The target is a bacterial transcriptional repressor, a protein that switches genes off by binding DNA.

Target sequence: MAATSAHRVSTGERINADAKPGRLQKALENRRVRLTRQRRAILQVMDSAERHLDAGAILDRAQKIDSRVHRVTVYRTIDLLKRYGLIDELDLLHLRGDQHYYESHGPRDHIHVACLRCGKVREFESSLFEQMKAQIERDCNLKITVTRTEIGGYCESCRK

The binder is a 66-residue miniprotein whose two helices both lie against the target.

Starting design: NRRLRRRREKERKYREAKREFERYVERYRSSGSGRDPDAREMFEEVEEDFREFEKDFREFMRRNRQ

Folding the sequences together gives this model.
């Protein structure tokens, strides 16, 4: 039984032609950024990530999609996305030194809660945070498009 | 020291990227890949990305001279 998807041309195959474009890919298309095969593979990784990834993890996963993806293209794509405010660079209260993680700037914001001693990080959501954002929009007469909230403390095992 | 950490990180990333780019150029030229339109397009993309990355690095280092 031959594959019925003509979109997966077995010769000259376009990378992930059947994959739905993710939010980051659509955002760059809307800005007329050239989407090469390498860049599409990188964006597919970043759009499908369930959690923050560092640049090395992005490269490793993108190379599984297209083995010719190069490290400099990963760095360049990250820089473009940061410049357009489409992703956040996470330093998480300097817990990892100069290691940086990247996550897409999504429609729902997370609060990052970190132990300043052991470095354990959790994502936290609360309706109270959503209510506070709504109050800020009303009282300050602005539409919130970005939030960055990091809360640091000491977990039970790191407290005296 | 935050400035120093950022400067050292930038230098490390640049050296890695430059070394890898030079190896990529060597492999590309020696393999005859220039005949394959897909390989040529990807090489041109990497070359453009490296030039922009290098430009950003030079600007960063200029701003952060002592």
């Amino acid at each position: 039984m031959a594959a019925t998807s003509a979109h997966r041309v077995s010769t000259g195959e376009r990378i992930n032609a059947d994959a739905k474009p993710g939010r980051l890919q659509k955002a760059l298309e809307n800005r007329r950024v050239r989407l090469t095969r390498q860049r599409r593979a990188i964006l597919q990784v970043m759009d499908s990530a369930e959690r923050h990834l560092d640049a090395g993890a992005i490269l490793d996963r993108a190379q599984k999609i297209d083995s010719r993806v190069h490290r400099v293209t990963v760095y360049r794509t990250i820089d473009l996305l940061k410049r357009y405010g489409l992703i956040d660079e996470l330093d998480l209260l300097h817990l990892r030194g100069d290691q940086h993680y990247y996550e897409s700037h999504g429609p729902r914001d997370h609060i990052h809660v970190a132990c300043l001693r052991c470095g354990k990080v959790r994502e936290f959501e609360s309706s109270l945070f959503e209510q506070m954002k709504a109050q800020i929009e009303r009282d300050c007469n602005l539409k919130i498009t970005v939030t960055r909230t990091e809360i640091g403390g000491y977990c039970e095992s790191c407290r005296k | 020291n935050r400035r120093l950490r950022r400067r050292r990180e930038k230098e490390r990333k640049y050296r890695e990227a430059k070394r890898e780019f030079e190896r990529y150029v060597e492999r590309y030229r020696s393999s005859g890949s220039g005949r394959d339109p897909d390989a040529r397009e990807m090489f041109e993309e990497v070359e453009e990305d490296f030039r922009e990355f290098e430009k950003d690095f030079r600007e960063f280092m200029r701003r952060n001279r002592q």

The structures are models, and every statement about binding here rests on computed interface scores, not on laboratory data.

In the starting model, helix 1 of the binder ran past target residues D98, Y75, R71 and H70. E9 sat against D98, a like charge, and hydrogen-bonded to H100; K13 lay on Y75; E20 paired with R71; Y24 covered H70. Helix 2 crossed the neighboring surface. M42 rested on Q38 and R68, E45 on T36, and V46 on H70. D49 formed a salt bridge with R39 and a hydrogen bond to T73, while F50 and F53 lay over V72, with F53 also reaching Y75. Near the end of the helix, E52 lay on R76 and D56 sat close to D79, another like charge. This target surface is rich in arginine, with a small nonpolar patch around V72 and Y75.

## Trial 1: Y24T

This trial changed Y24, on helix 1, where the tyrosine ring lay against H70 of the target. The change was predicted to improve binding, so Y24T entered the template. T24 still touched H70 and added a hydrogen bond to it. A likely reason is that a small side chain with a hydroxyl suits this polar neighbor better than a bulky ring.

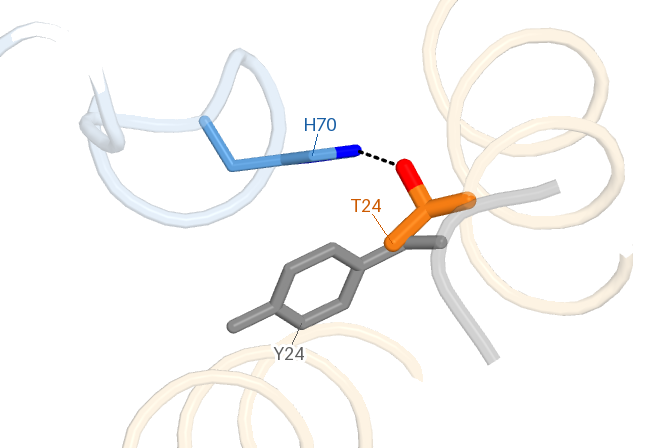
Y24T beside target residue H70, with the old side chain in gray, the new one in orange and the target in blue. Each close-up shows one of several predicted models, with close polar atoms joined by dashes; a bond that most other predictions lack is treated as absent in the text.

## Trial 2: M42H

M42, on helix 2, packed against target residues Q38 and R68. The change put a histidine there. For binding to the target, M42H was computed to be beneficial, and it was carried forward. H42 kept both contacts and added hydrogen bonds to Q38 and to the backbone of R68. Some contacts made by R5 and R6 at the far end of the binder disappeared. The gain probably reflects polarity: methionine could only pack here, whereas histidine can pack and hydrogen-bond.

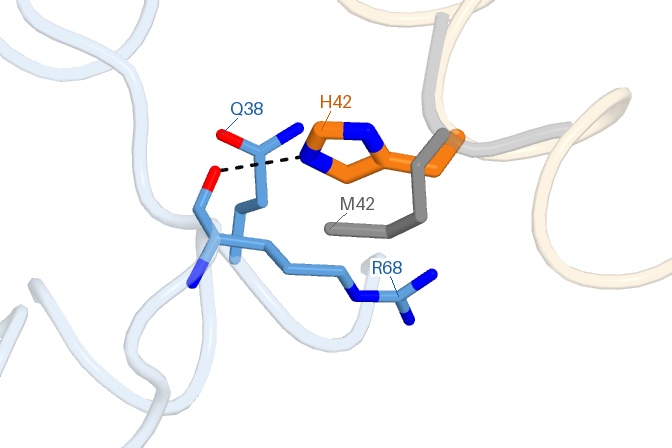
M42H beside target residues Q38 and R68.

## Trial 3: R2Y + E9I + K13E

Three changes fell on helix 1. R2 had no steady target contact, E9 touched D98 and hydrogen-bonded to H100, and K13 lay on Y75. Relative to the template, predicted binding persisted unchanged, and the template stayed as it was. I9 lay against D98, Q99 and H100, E13 still covered Y75, and Y2 only grazed D91. The binder's R5 and R8 formed salt bridges with D98 while R12 lost its own. Gains and losses may have cancelled, but the trial cannot separate the three changes.

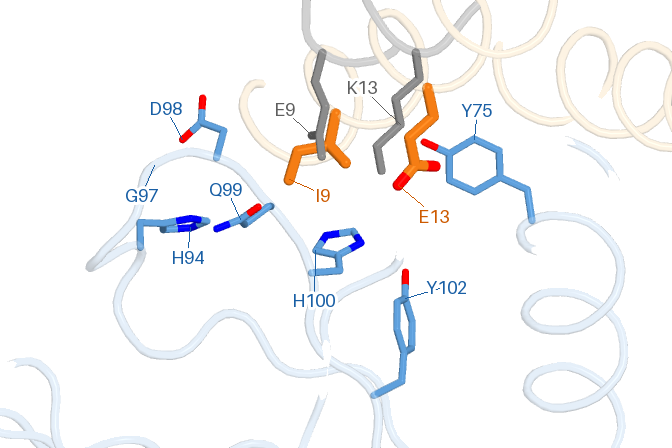
E9I and K13E, near target residues Y75, D98, Q99 and H100.

## Trial 4: F21N + H42D + E45Q

F21, on helix 1, made slight contact with H70. On helix 2, H42 held Q38 and R68 as described above, and E45 paired with R34 and lay on T36. The combined variant showed much poorer predicted binding, and the template was kept. N21 lost its slight contact. D42 formed a salt bridge with R68, but its only hydrogen bond to Q38 came from its own backbone. Q45 hydrogen-bonded to T36 without the charge pairing to R34. That lost charge may have contributed, though no single change can be blamed.

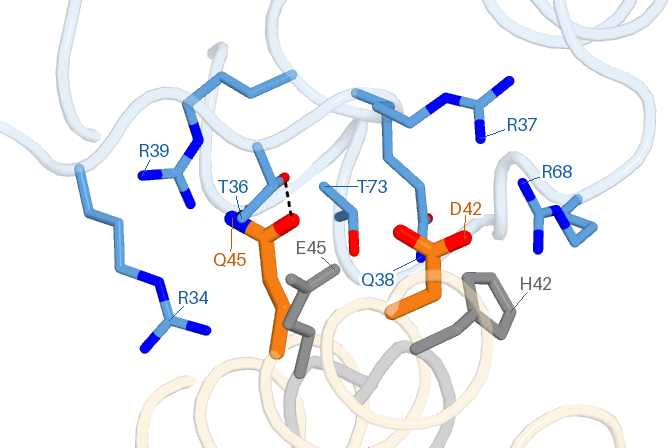
H42D and E45Q, near target residues R34, T36, Q38 and R68.

## Trial 5: E20D + F43Y + E47K

E20, on helix 1, packed on R71 and formed a salt bridge with it. F43 and E47, on helix 2, had no steady target contact. Following these changes, the binder was expected to bind the target less tightly, so the template did not move. D20 kept the salt bridge but lost the packing, and T24 no longer packed on H70. Residues 43 and 47 still touched nothing steadily. The shorter acid at 20 is a plausible cause, although the other two changes were not tested alone.

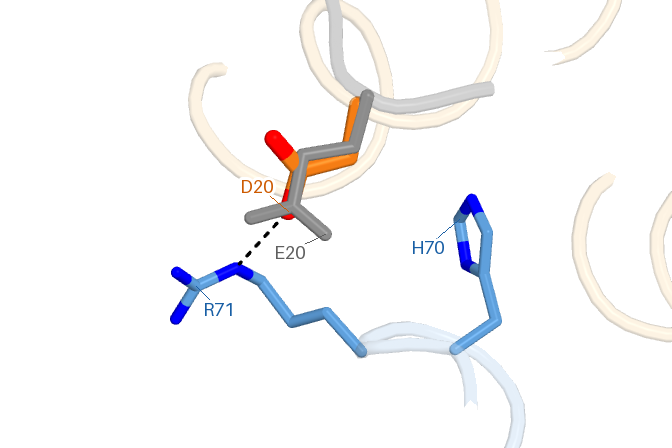
E20D beside target residues H70 and R71.

## Trial 6: E20R

The same helix 1 position was changed alone, replacing the glutamate that paired with R71 by an arginine. The prediction was that E20R would worsen binding by a wide margin, and the template was retained. The model no longer settled on a dependable placement for the binder, so no new contacts can be read. The probable reason is charge: an arginine here would face the target's own arginine, turning attraction into repulsion.

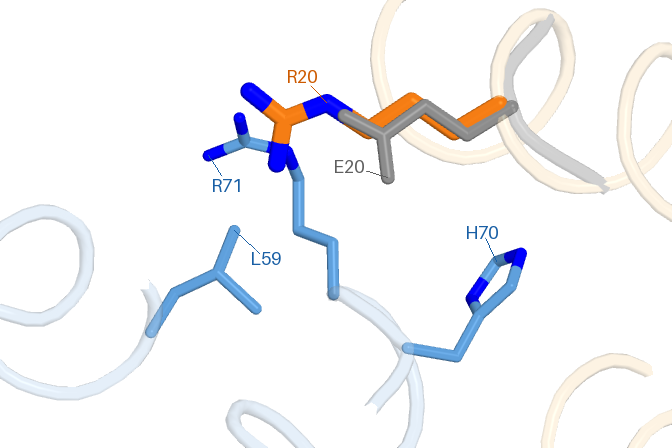
E20R laid onto the earlier design's pose, near target residues L59, H70 and R71.

## Trial 7: E9D + E20D + D56I

Two acids on helix 1 were shortened: E9, which touched D98 and H100, and E20, which held R71. On helix 2, D56 formed a salt bridge with R76 while sitting near the like-charged D79. For binding to the target, this combination was predicted to be harmful, and it was not adopted. D9 kept D98 but lost the hydrogen bond to H100, D20 kept only its salt bridge, and I56 packed on D79 without pairing with R76. Reduced polar contact at all three positions may explain the result; their shares are unknown.

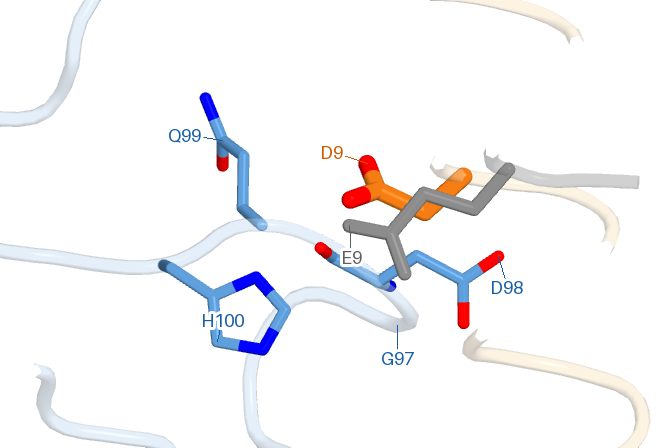
E9D, near target residues G97, D98, Q99 and H100.

## Trial 8: E16D

E16, on helix 1, packed on R71 and formed a salt bridge with it, as E20 also did. The change shortened it by one carbon. Relative to the template, predicted binding persisted unchanged, so the template stood. D16 made only slight contact with R71. With E20 still pairing with that arginine, the second acid was perhaps largely redundant.

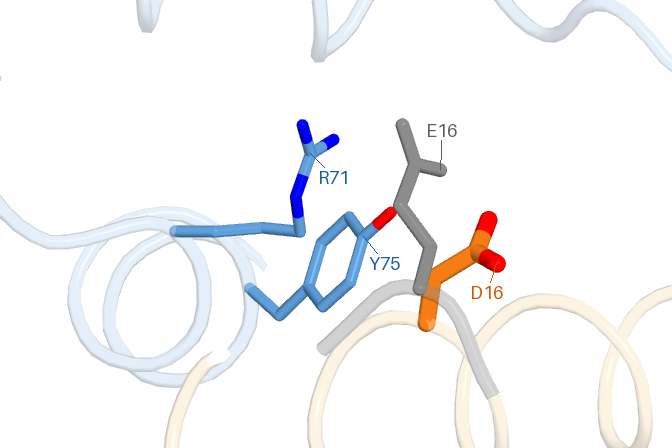
E16D beside target residues R71 and Y75.

## Trial 9: V46T

V46, on helix 2, packed on H70. Threonine is close to valine in size but carries a hydroxyl. The V46T variant showed unchanged predicted binding, and the template was kept. T46 still lay on H70 and gained a hydrogen bond to Q38, while H42 lost its hydrogen bond to the backbone of R68. The binder's D38 also formed salt bridges with R37 and R68. The similar size of the two side chains probably explains why the site accepted either.

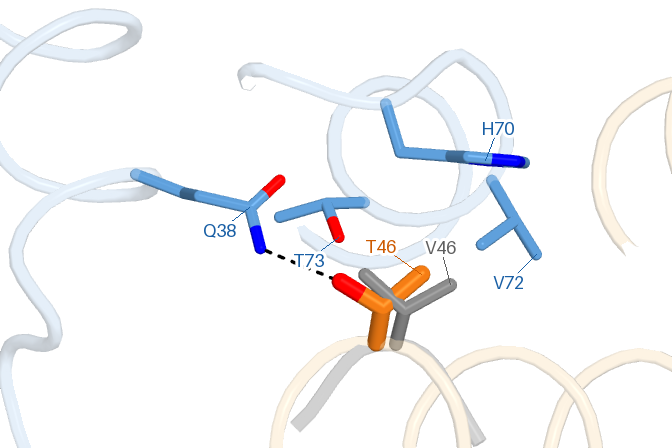
V46T, near target residues Q38, H70, V72 and T73.

## Trial 10: E45W

E45, on helix 2, formed a salt bridge with R34 and packed on T36. The change replaced it with a large aromatic residue. Following E45W, the binder was expected to bind the target less tightly, and the template was unaltered. W45 packed on both R34 and T36, so contact was not lacking. What went missing was the negative charge opposite R34, which is the likeliest reason.

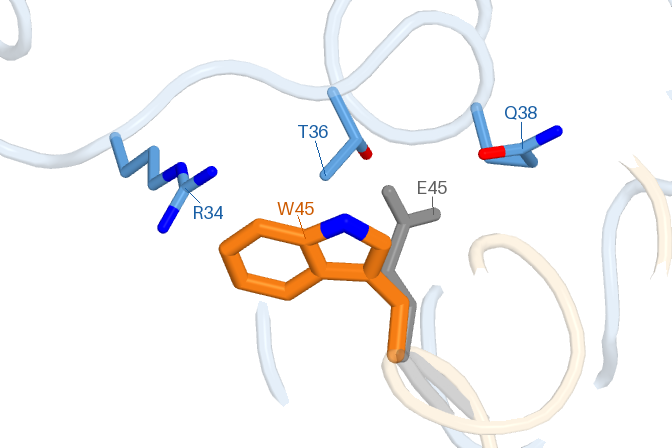
E45W, near target residues R34, T36 and Q38.

## Trial 11: E16D + E45K + V46P

This trial joined a change on helix 1 to two on helix 2. E16 paired with R71, E45 paired with R34 and lay on T36, and V46 packed on H70. Together the changes were predicted to worsen binding greatly, and the template was left alone. The binder had no reliable modelled position, so its contacts cannot be described. E16D alone had made no difference, which points toward the other two: lysine would face R34 with like charge, and proline disrupts helices. Their effects were not separated.

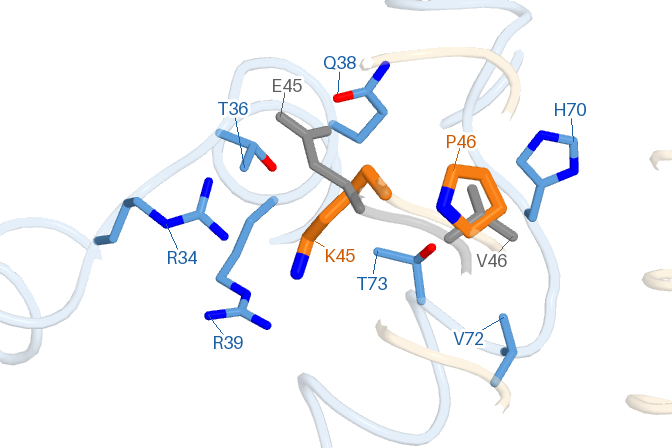
E45K and V46P, near target residues R34, T36, Q38 and H70.

## Trial 12: D38Y

D38, at the start of helix 2, made only slight contact with R68. For binding to the target, D38Y was predicted to be harmful, and the template remained. Y38 nevertheless packed on R68 and hydrogen-bonded to it, so the listed contacts do not explain the loss. One possibility is that removing a negative charge near R37 and R68 cost more than the added contact returned.

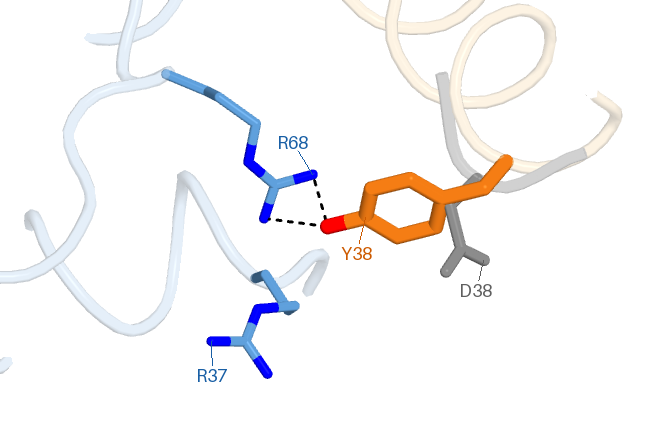
D38Y beside target residues R37 and R68.

## Trial 13: T24V

T24, the helix 1 residue introduced in the first trial, packed on H70 and hydrogen-bonded to it. Valine has nearly the same size but no hydroxyl. Relative to the template, predicted binding deteriorated, so threonine stayed. V24 still packed on H70 but lost the hydrogen bond. H42 shifted its hydrogen bonding to H70, giving up Q38 and the backbone of R68. The hydroxyl, more than the small size alone, therefore seems to matter.

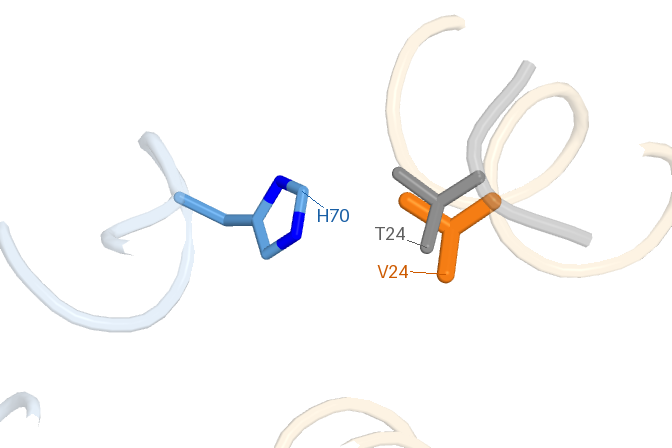
T24V beside target residue H70.

## Trial 14: D49E

D49, on helix 2, formed a salt bridge with R39, hydrogen-bonded to T73, and packed on T73 and R76. The change lengthened the side chain and kept its charge. The D49E variant showed poorer predicted binding, and the aspartate was kept. E49 paired with both R39 and R76 but lost T73 entirely, and T24 no longer packed on H70. The extra length probably suited the arginines at the expense of the threonine.

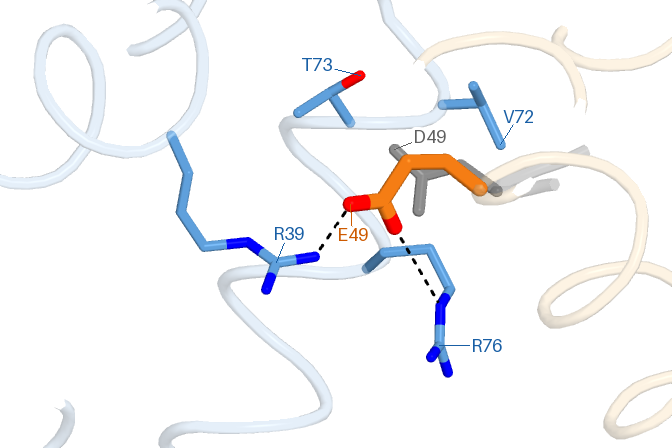
D49E, near target residues R39, V72, T73 and R76.

## Trial 15: F50W

F50, on helix 2, packed on V72. The change put a larger aromatic ring in its place. Following F50W, the binder was expected to bind the target as tightly as the template, which was kept. W50 still packed on V72, and R5 regained contact with H94. An aromatic, nonpolar surface was preserved, which may be all this position needs.

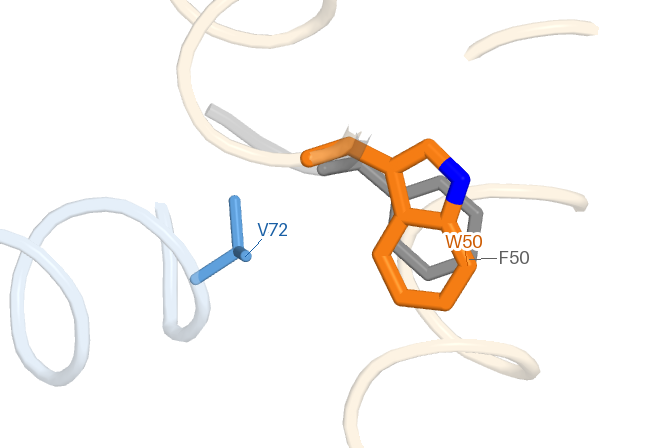
F50W beside target residue V72.

## Trial 16: F21I + V46L + E52S

F21, on helix 1, lightly touched H70. On helix 2, V46 packed on H70 and E52 on R76. The combination was predicted to worsen binding severely, and the template was unchanged. I21 packed on V72, L46 on H70, and S52 on R76, so the contacts themselves do not account for so large a loss. Removing the negative charge near R76 is one candidate, but the trial does not isolate it.

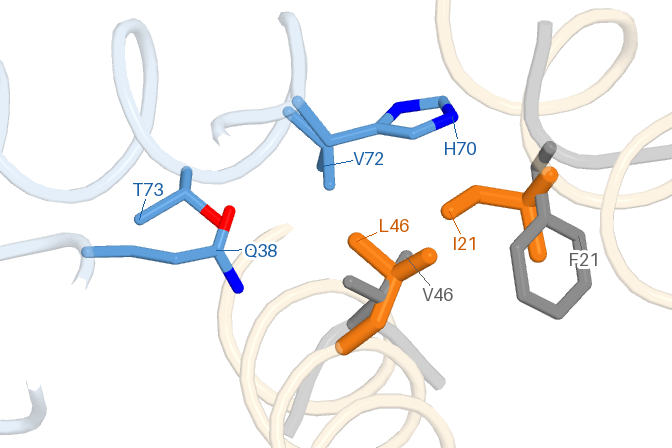
F21I and V46L, near target residues Q38, H70, V72 and T73.

## Trial 17: F53A

F53, on helix 2, packed on V72, Y75 and R76. The change cut the ring back to a single methyl group. For binding to the target, F53A was computed to be very harmful, and the phenylalanine stayed. The model gave no trustworthy placement from which to read contacts. Losing a large nonpolar surface against V72 and Y75 is the probable reason.

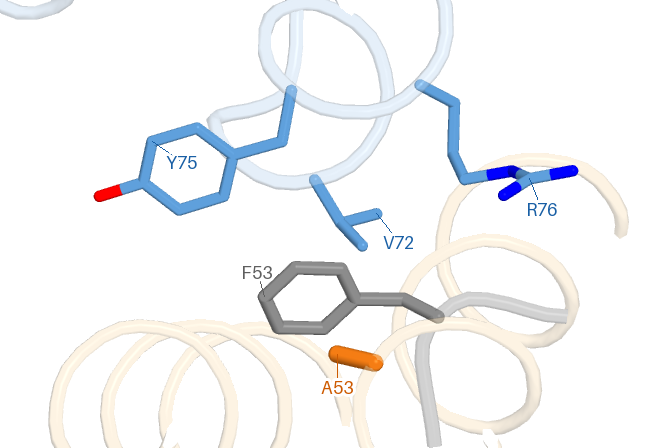
F53A laid onto the earlier design's pose, near target residues V72, Y75 and R76.

## Trial 18: E9I + E16Q + A17T

All three changes lay on helix 1. E9 touched D98 and hydrogen-bonded to H100, E16 packed on and paired with R71, and A17 lay on Y75. Relative to the template, predicted binding improved, and the three changes were adopted together. I9 packed on D98 without the hydrogen bond, Q16 kept its packing on R71 but not the salt bridge, and T17 packed on V72. E45 gained hydrogen bonds to T36 and Q38. Removing a like charge beside D98 may have helped, but E9I had brought no gain in its earlier combination, so the credit remains shared.

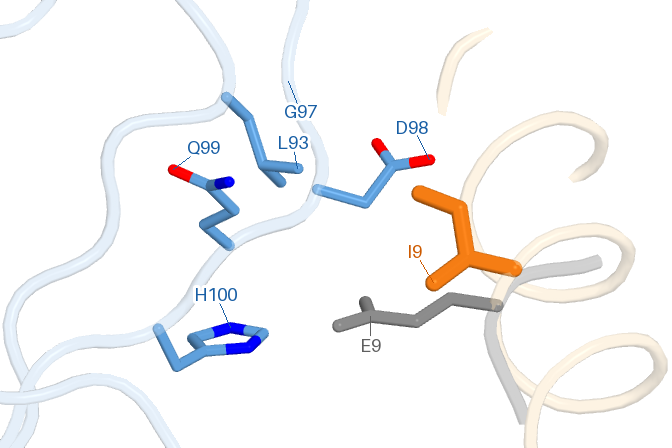
E9I, near target residues L93, D98, Q99 and H100.

## What this target wants from a binder

The last template was the best design overall, carrying Y24T, M42H, E9I, E16Q and A17T. Its predicted binding was far better than that of the starting design.

Final design: NRRLRRRRIKERKYRQTKREFERTVERYRSSGSGRDPDAREHFEEVEEDFREFEKDFREFMRRNRQ

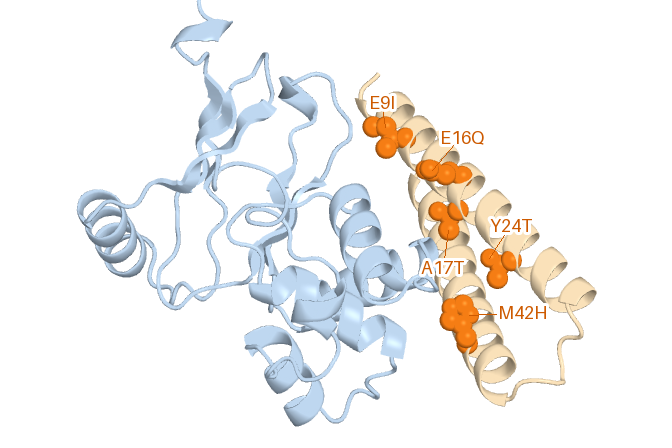
The whole final complex, with the target in pale blue, the binder in pale orange and the changed side chains as orange spheres.

The predictions favor a nonpolar core on helix 2. F53 should stay large and aromatic over V72 and Y75, since alanine there was severely damaging; position 50 accepted phenylalanine or tryptophan against V72.

Around that core, they favor acids matched to the target's arginines. E20 should face R71, and arginine there should be avoided; shortening it to aspartate appeared only in losing combinations. At 49, aspartate suits R39 and T73 better than glutamate. At 45, glutamate is preferred near R34 and T36, and tryptophan was worse. D38 is also worth keeping, though the reason is less clear.

Small polar contacts matter too. Threonine at 24 outperformed both tyrosine and valine beside H70, and histidine at 42 outperformed methionine beside Q38 and R68. Position 46 took valine or threonine equally well; proline and leucine there appeared only in combinations that failed badly.

Position 16 is more forgiving: aspartate was neutral, and glutamine was part of a winning set. Isoleucine at 9 and threonine at 17 are reasonable choices, but their separate value is untested. Overall, the predictions advise against placing positive charge opposite R71, trimming the aromatic core, or giving up a well-matched polar contact merely to gain bulk.